# Mutating a minibinder against a stress-response A/B barrel protein

A leucine on one of the target's helices sits in the middle of this site, touched by both interface helices of the starting 69-residue minibinder. The target is a stress-response A/B barrel domain-containing protein from Eurotiales. Every structure and binding effect here is computed, and none is measured.

Target sequence: MGIIHIVMIEFKAEVTTEQIEDVYSRHLALKDLCVRSDSKKPYITNQMAGKDISVENLSGGFTHIFIEEFDNIEDRNYYLKEDSAHAEFGKVVENLVKSAQVNDFIPGGI

Starting binder: QSPTERLGDFAAPVIEADLKKGEFSQEDMEEIAERVYRALQRFDPKNPGLIQRLYERLRRIIRDWFAAQ

Computed backbone of the complex, before any changes:
Amino acid sequence: MGIIHIVMIEFKAEVTTEQIEDVYSRHLALKDLCVRSDSKKPYITNQMAGKDISVENLSGGFTHIFIEEFDNIEDRNYYLKEDSAHAEFGKVVENLVKSAQVNDFIPGGI
Amino acid sequence: QSPTERLGDFAAPVIEADLKKGEFSQEDMEEIAERVYRALQRFDPKNPGLIQRLYERLRRIIRDWFAAQ
């Protein structure tokens, strides 16, 4: 049963398109760089990211979305707490973000 | 700066952080570097020379770390 990890970001006003492209490139690299220390295997099963194109004025001010998928909660927890690639990604993004919202869910979960 | 160059600036510190953890063998780290190399070939196929230079940089970081142990 998969876990969907969604991060919605509003970048600071001074952040440039080039800086946002850099964030996209580093995010794409996570699928290949994120490896469990016990199994020695990659564990992000899917990822996607993009600019918000909604038209209902319900985006909450967030303009960019970054998504990772994991097979299980243990992998999601390792990503957040232990993974070196995630930690390095966080350092880059932290200085660019005005606000962020995180939502995790299991598809079909009610 | 191209997506490949941005990835080199990002991948190198990640490799170094993993090496410092001491939880990965040289073979493990070389497999990670090879995965990055193959992903870049799919995403930026028009830049084979740059992709090769990035890959060699990552491999050199790994080799030098284990030689110093």

That leucine is target Leu33, met by Phe10, Ala11 and Val14 of binder helix 1 and Val36 of helix 2. The loop between these helices lies against target Ser37 and Lys40. Each mutant is built from and compared with the incumbent, the best design so far, and all mutations are in the binder.

## Helix 2 and the tip of helix 1

R35K changes a helix 2 arginine that forms a salt bridge with target Asp32, hydrogen bonds to the Lys31 backbone and touches Pro42. Adding R35K to the binder should make binding much weaker. Lys35 keeps only the Pro42 contact. Charge alone seems insufficient, perhaps because lysine lacks the reach and multiple donors of a guanidinium group.

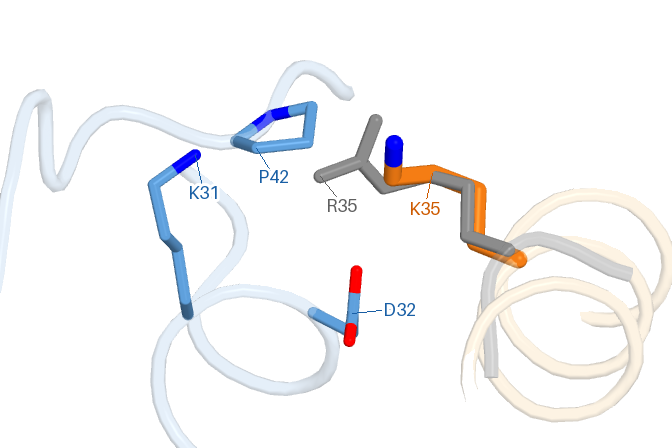
R35K near target Lys31, Asp32 and Pro42, with the old side chain gray, the new one orange and target residues blue. Each close-up shows one of several predicted models, with close polar atoms joined by dashes; only those that persist from model to model count as bonds in the text.

P3L replaces a proline early in helix 1 that has no steady contact with the target. The variant is predicted to be the stronger binder and becomes the incumbent. Leu3 reaches target Ser25, probably extending the buried surface.

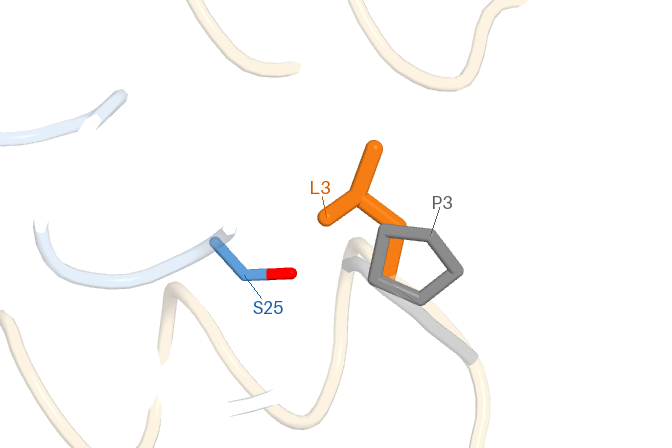
P3L beside target Ser25.

I32R puts a charge on helix 2 where isoleucine rests against target Val35. With I32R, predicted affinity falls. Arg32 still touches Val35, but binder Arg35 loses its bonds to target Lys31 and Asp32, and Leu3 leaves Ser25. These losses may outweigh new helix 1 contacts with target Asp22 and Glu88.

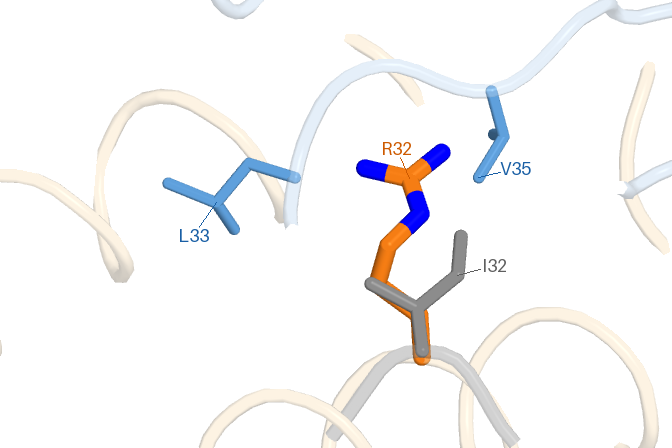
I32R with target Leu33 and Val35.

D28Y replaces a helix 2 aspartate paired with target Lys40. Adding it should weaken binding greatly. Tyr28 touches target Val35 and Lys40 and bonds to the Lys40 backbone, but the salt bridge is gone, and binder Leu3, Ala11 and Arg35 each lose contact. The ring may nudge the binder out of register.

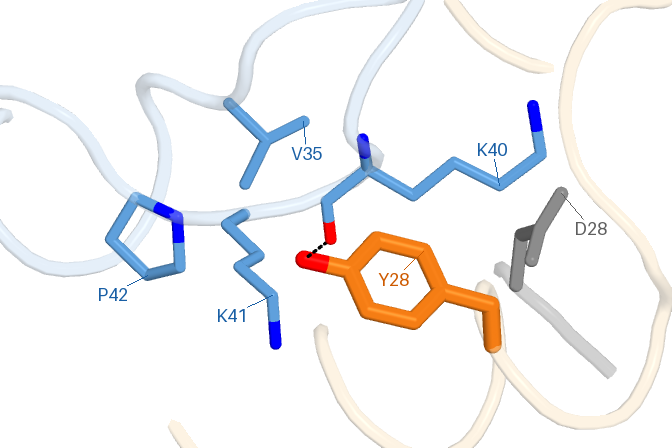
D28Y with target Val35, Lys40 and Pro42.

F43Y adds a hydroxyl to a helix 2 ring lying on target Leu28. The variant is modelled as neither clearly stronger nor weaker, so Phe43 stays. Tyr43 keeps Leu28 and hydrogen bonds to target Asp32, while binder Arg35 loses its salt bridge and backbone bond. The gain and losses plausibly cancel.

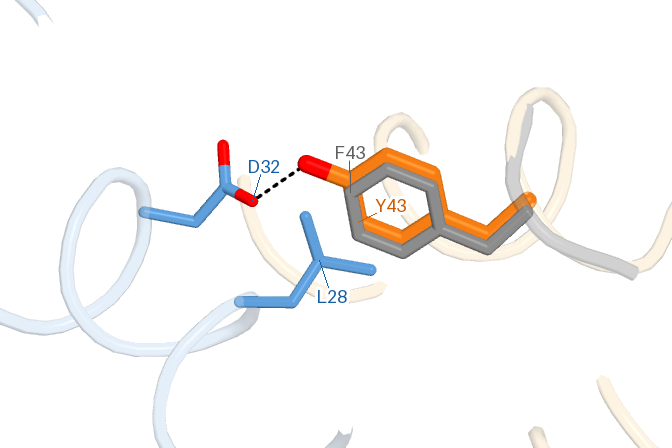
F43Y with target Leu28 and Asp32.

## The central patch and the connecting loop

F10L+E23P+D28E spans both helices and the loop. Binder Phe10 nestles among target Arg26, Ala29, Leu30, Leu33, Glu88 and Phe89, Glu23 bonds to Ser37 and Lys40, and Asp28 pairs with Lys40. With these mutations, computed affinity falls sharply. No reliable bound arrangement emerges. Leucine may underfill the pocket, and proline lacks a backbone NH, but the individual effects cannot be separated.

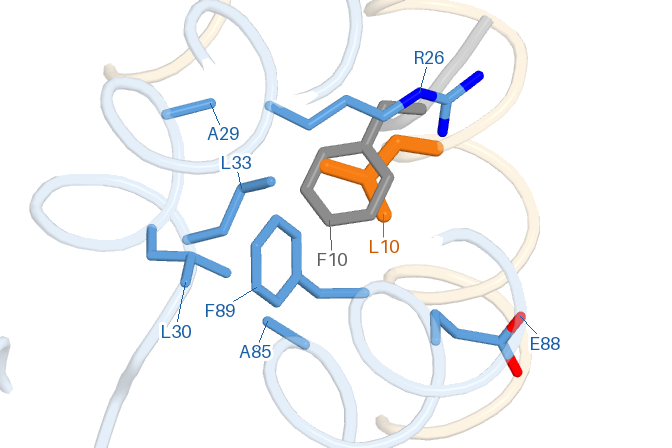
F10L among target Arg26, Leu30, Leu33 and Phe89.

F24L shrinks the loop residue that covers target Val35, Ser37 and Lys40. Adding it should make binding weaker. Leu24 retains only Lys40, and although binder Leu7 gains target Ala29, the flat ring seems to cover this target loop better.

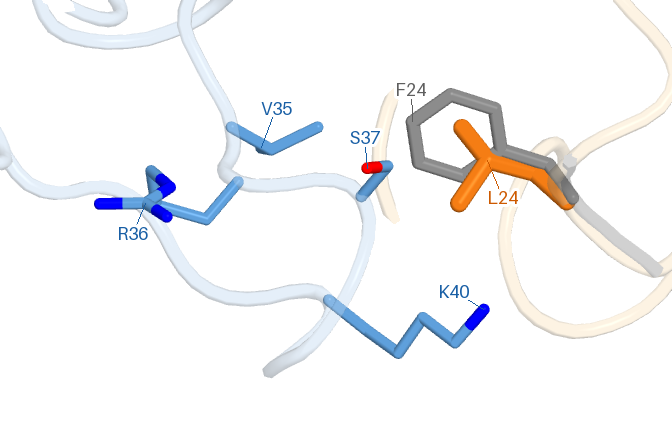
F24L against target Val35, Ser37 and Lys40.

A39Q lengthens a helix 2 alanine that touches target Asp32. The variant is predicted to be the weaker binder. Gln39 hydrogen bonds to Asp32 and the target Leu28 backbone, while binder Arg35 loses its bonds to Lys31 and Asp32. The new bonds apparently fail to repay those displaced.

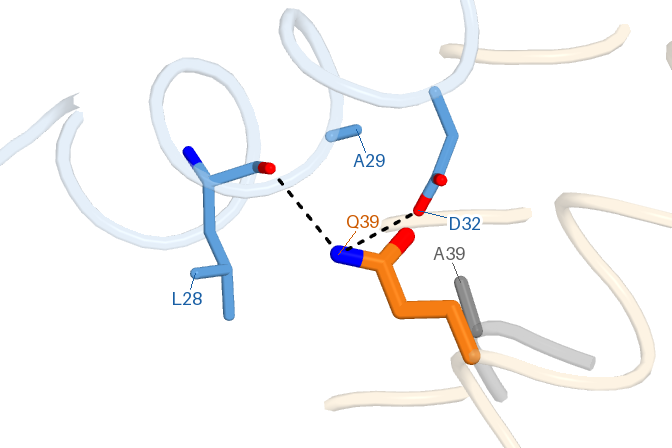
A39Q with target Leu28, Ala29 and Asp32.

F24Y adds a hydroxyl to the loop ring over target Val35, Ser37 and Lys40. With F24Y, expected affinity drops steeply. Tyr24 loses Val35, binder Glu23 no longer rests against Ser37, and Arg35 loses its bond to target Lys31. Leucine also gave up Val35, suggesting that phenylalanine fits here closely.

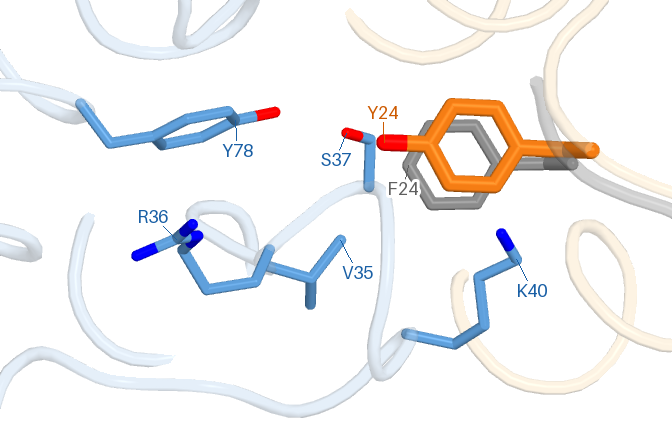
F24Y with target Val35, Ser37, Lys40 and Tyr78.

## The inner faces of both helices

P13A replaces a proline within helix 1 that only grazes target Glu88. Adding it should make binding tighter, and it joins P3L in the incumbent. Ala13 settles against Glu88. Binder Leu3 gains target Glu21 and Asp22 and Leu7 gains Arg26, while Arg6, Phe10 and Ala11 each shed some contact. Removing the proline probably lets the helix relax and reseat.

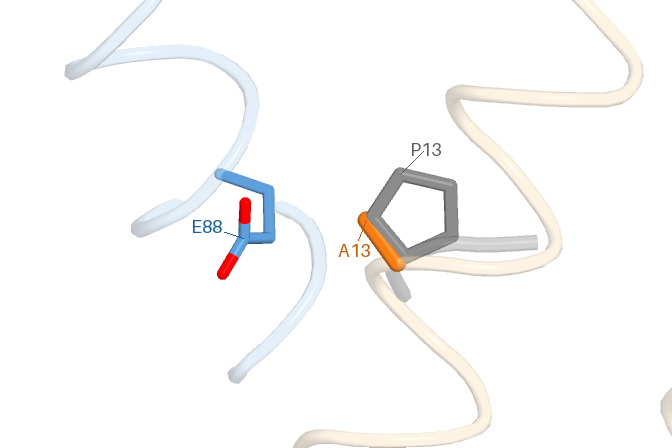
P13A beside target Glu88.

F10A+A11Y+K21A alters helix 1 at the pocket-filling Phe10, at Ala11 on the fringe of target Leu33, and at Lys21, which bonds to target Ser84 and the Glu82 backbone. The variant is computed to be a far weaker binder. It cannot be placed on the target with confidence. An emptied pocket is a plausible cause, though Phe10 is never mutated alone.

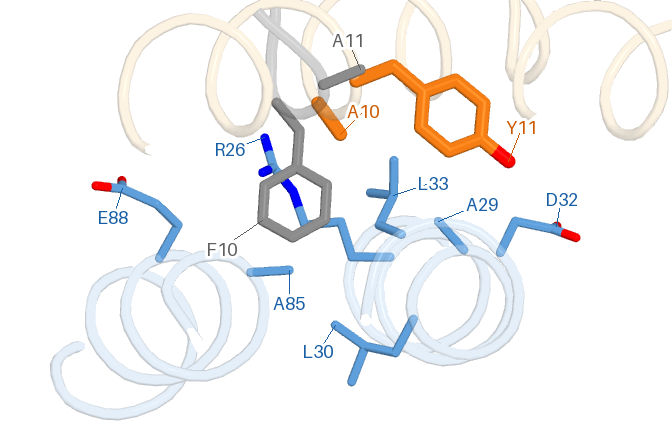
F10A+A11Y among target Ala29, Leu30, Leu33 and Glu88.

K21R+I32E+A39D changes that same lysine, along with Ile32 on target Val35 and Ala39 on target Asp32. With this set, predicted affinity falls a long way. Arg21 keeps the Glu82 bond and trades target Ser84 for Tyr78. Glu32 hardly reaches Leu33 or Val35, and Asp39 sits close to the like-charged Asp32. Repulsion and poorer packing may both contribute.

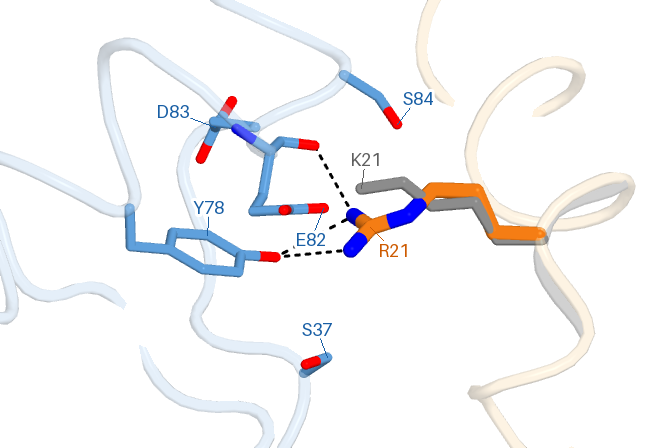
K21R with target Tyr78, Glu82 and Ser84.

I32R+V36F+A39L enlarges the helix 2 residues touching target Val35, Leu33 and Asp32, respectively. Adding the set should tighten binding, and all three mutations enter the incumbent. Arg32 and Phe36 both lie against Leu33, while Leu39 spans target Leu28, Ala29 and Asp32. Broader packing seems to outweigh losses at binder Val14 and Glu23. I32R alone was unfavorable earlier, so context appears to matter, and no single mutation can take the credit.

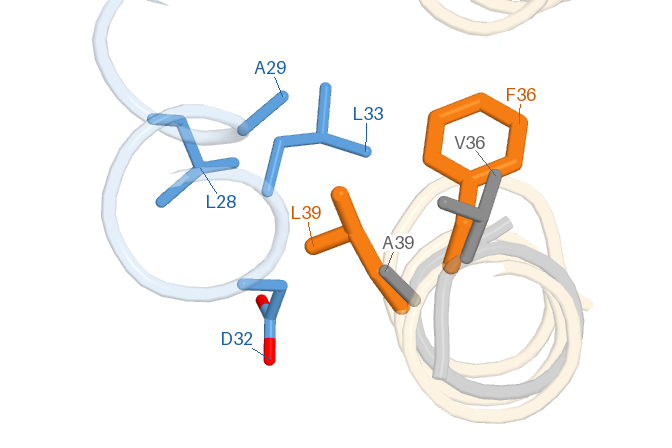
V36F+A39L over target Leu28, Ala29, Asp32 and Leu33.

## The early turns of helix 1 and the loop

L7E introduces an acid where leucine lies along target Ser25 and Arg26. The variant is predicted to be much the weaker binder. Glu7 keeps Ser25 and bonds to the Arg26 backbone without forming a salt bridge, and binder Arg32 leaves target Leu33. Partly burying a carboxylate probably costs more than that bond returns.

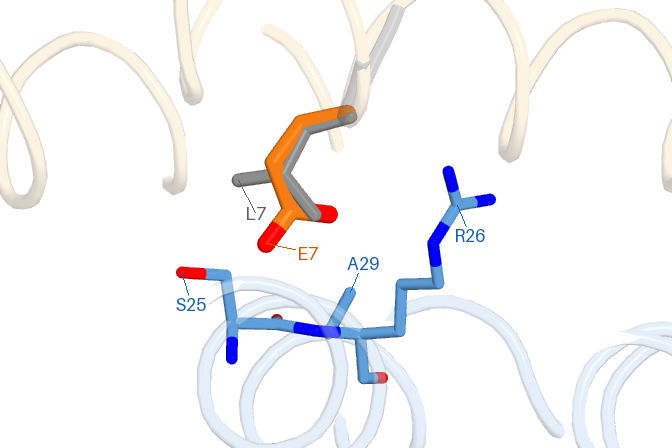
L7E with target Ser25, Arg26 and Ala29.

L3M+A13Y+F24T changes Leu3 on target Glu21 and Asp22, Ala13 on Glu88, and Phe24 on Val35, Arg36, Ser37 and Lys40. With these mutations, modelled affinity drops sharply. Met3 adds target Glu18 and Tyr13 keeps Glu88, but Thr24 merely brushes Lys40. Losing the ring is a likely cause, given the single mutants at position 24, although the other changes may contribute.

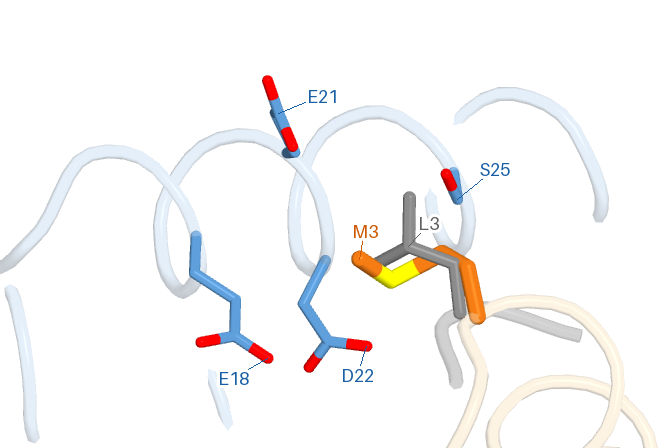
L3M with target Glu18, Glu21 and Asp22.

R6K swaps a helix 1 arginine that forms a salt bridge with target Glu18. Adding it should make little difference to binding, and Arg6 stays. Lys6 only skims target Asp22 and Arg26, while binder Arg35 regains its salt bridge with Asp32. Either the Glu18 pairing is worth little or the changes offset each other.

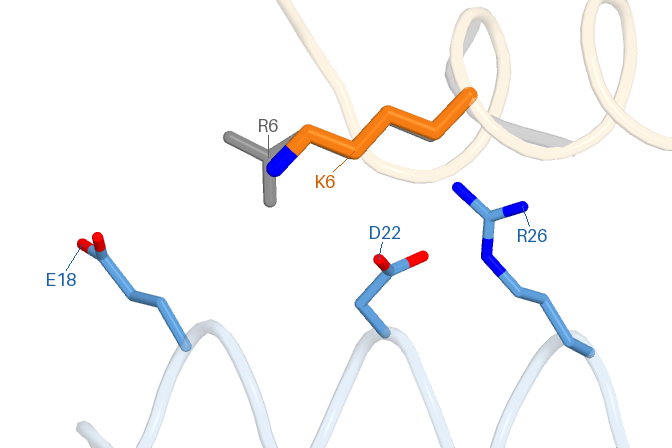
R6K with target Glu18, Asp22 and Arg26.

## Around target Asp32

R35L replaces the helix 2 arginine, which now bonds to the backbone of target Asp32 and touches Pro42. The variant is expected to be the weaker binder. Leu35 keeps only Pro42, and binder Arg32 slips off target Leu33. As with lysine, the missing polar link to the target is the likely cost.

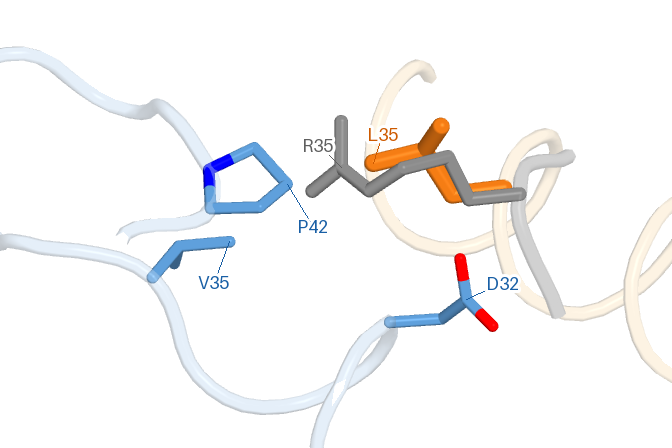
R35L with target Asp32, Val35 and Pro42.

L39H places an imidazole where leucine covers target Leu28, Ala29 and Asp32. With L39H, predicted affinity stays about where it was, and Leu39 is retained. His39 covers the same residues and hydrogen bonds to Asp32, while binder Phe10 loses Ala29. Taken with the glutamine and aspartate mutants, this suggests that covering the patch matters more than bonding to it.

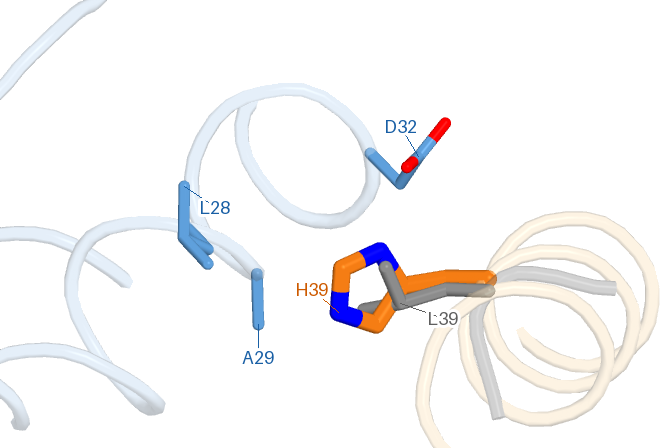
L39H over target Leu28, Ala29 and Asp32.

## The whole interface

The best design is the last incumbent, P3L+P13A+I32R+V36F+A39L. It is predicted to bind far better than the starting binder, and its interface is modelled with confidence.

Final binder: QSLTERLGDFAAAVIEADLKKGEFSQEDMEERAERFYRLLQRFDPKNPGLIQRLYERLRRIIRDWFAAQ

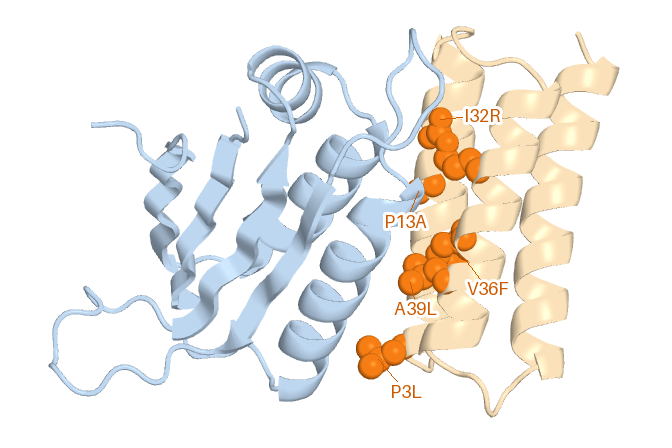
The final complex, with the target pale blue, the binder pale orange and side chains that differ from the start as orange spheres.

The predictions favor a binder that surrounds target Leu33 and its neighbors with largely nonpolar bulk. On helix 1, that means leucines at 3 and 7, alanine in place of proline at 13, and Phe10 in the pocket between the target's helices, though the evidence for Phe10 comes from its contacts and from combined mutations. On helix 2, Arg32, Phe36 and Leu39 are favored as a set.

Around this core, the predictions prefer phenylalanine at 24 against the target loop, aspartate at 28 near target Lys40, and arginine at 35 reaching target Asp32. Binder Asp18 and Lys21 hydrogen bond to target Ser84, and Arg42 pairs with target Asp32, but none is tested alone. Lysine at 6, histidine at 39 and tyrosine at 43 appear tolerated.

The changes to avoid are an acid at 7, probably acids at 32 and 39, a bulky ring at 28, and substitutions for Phe24 or Arg35. An added hydrogen bond is a poor guide on this surface, where the predicted gains come with broader packing and the removal of prolines from helix 1.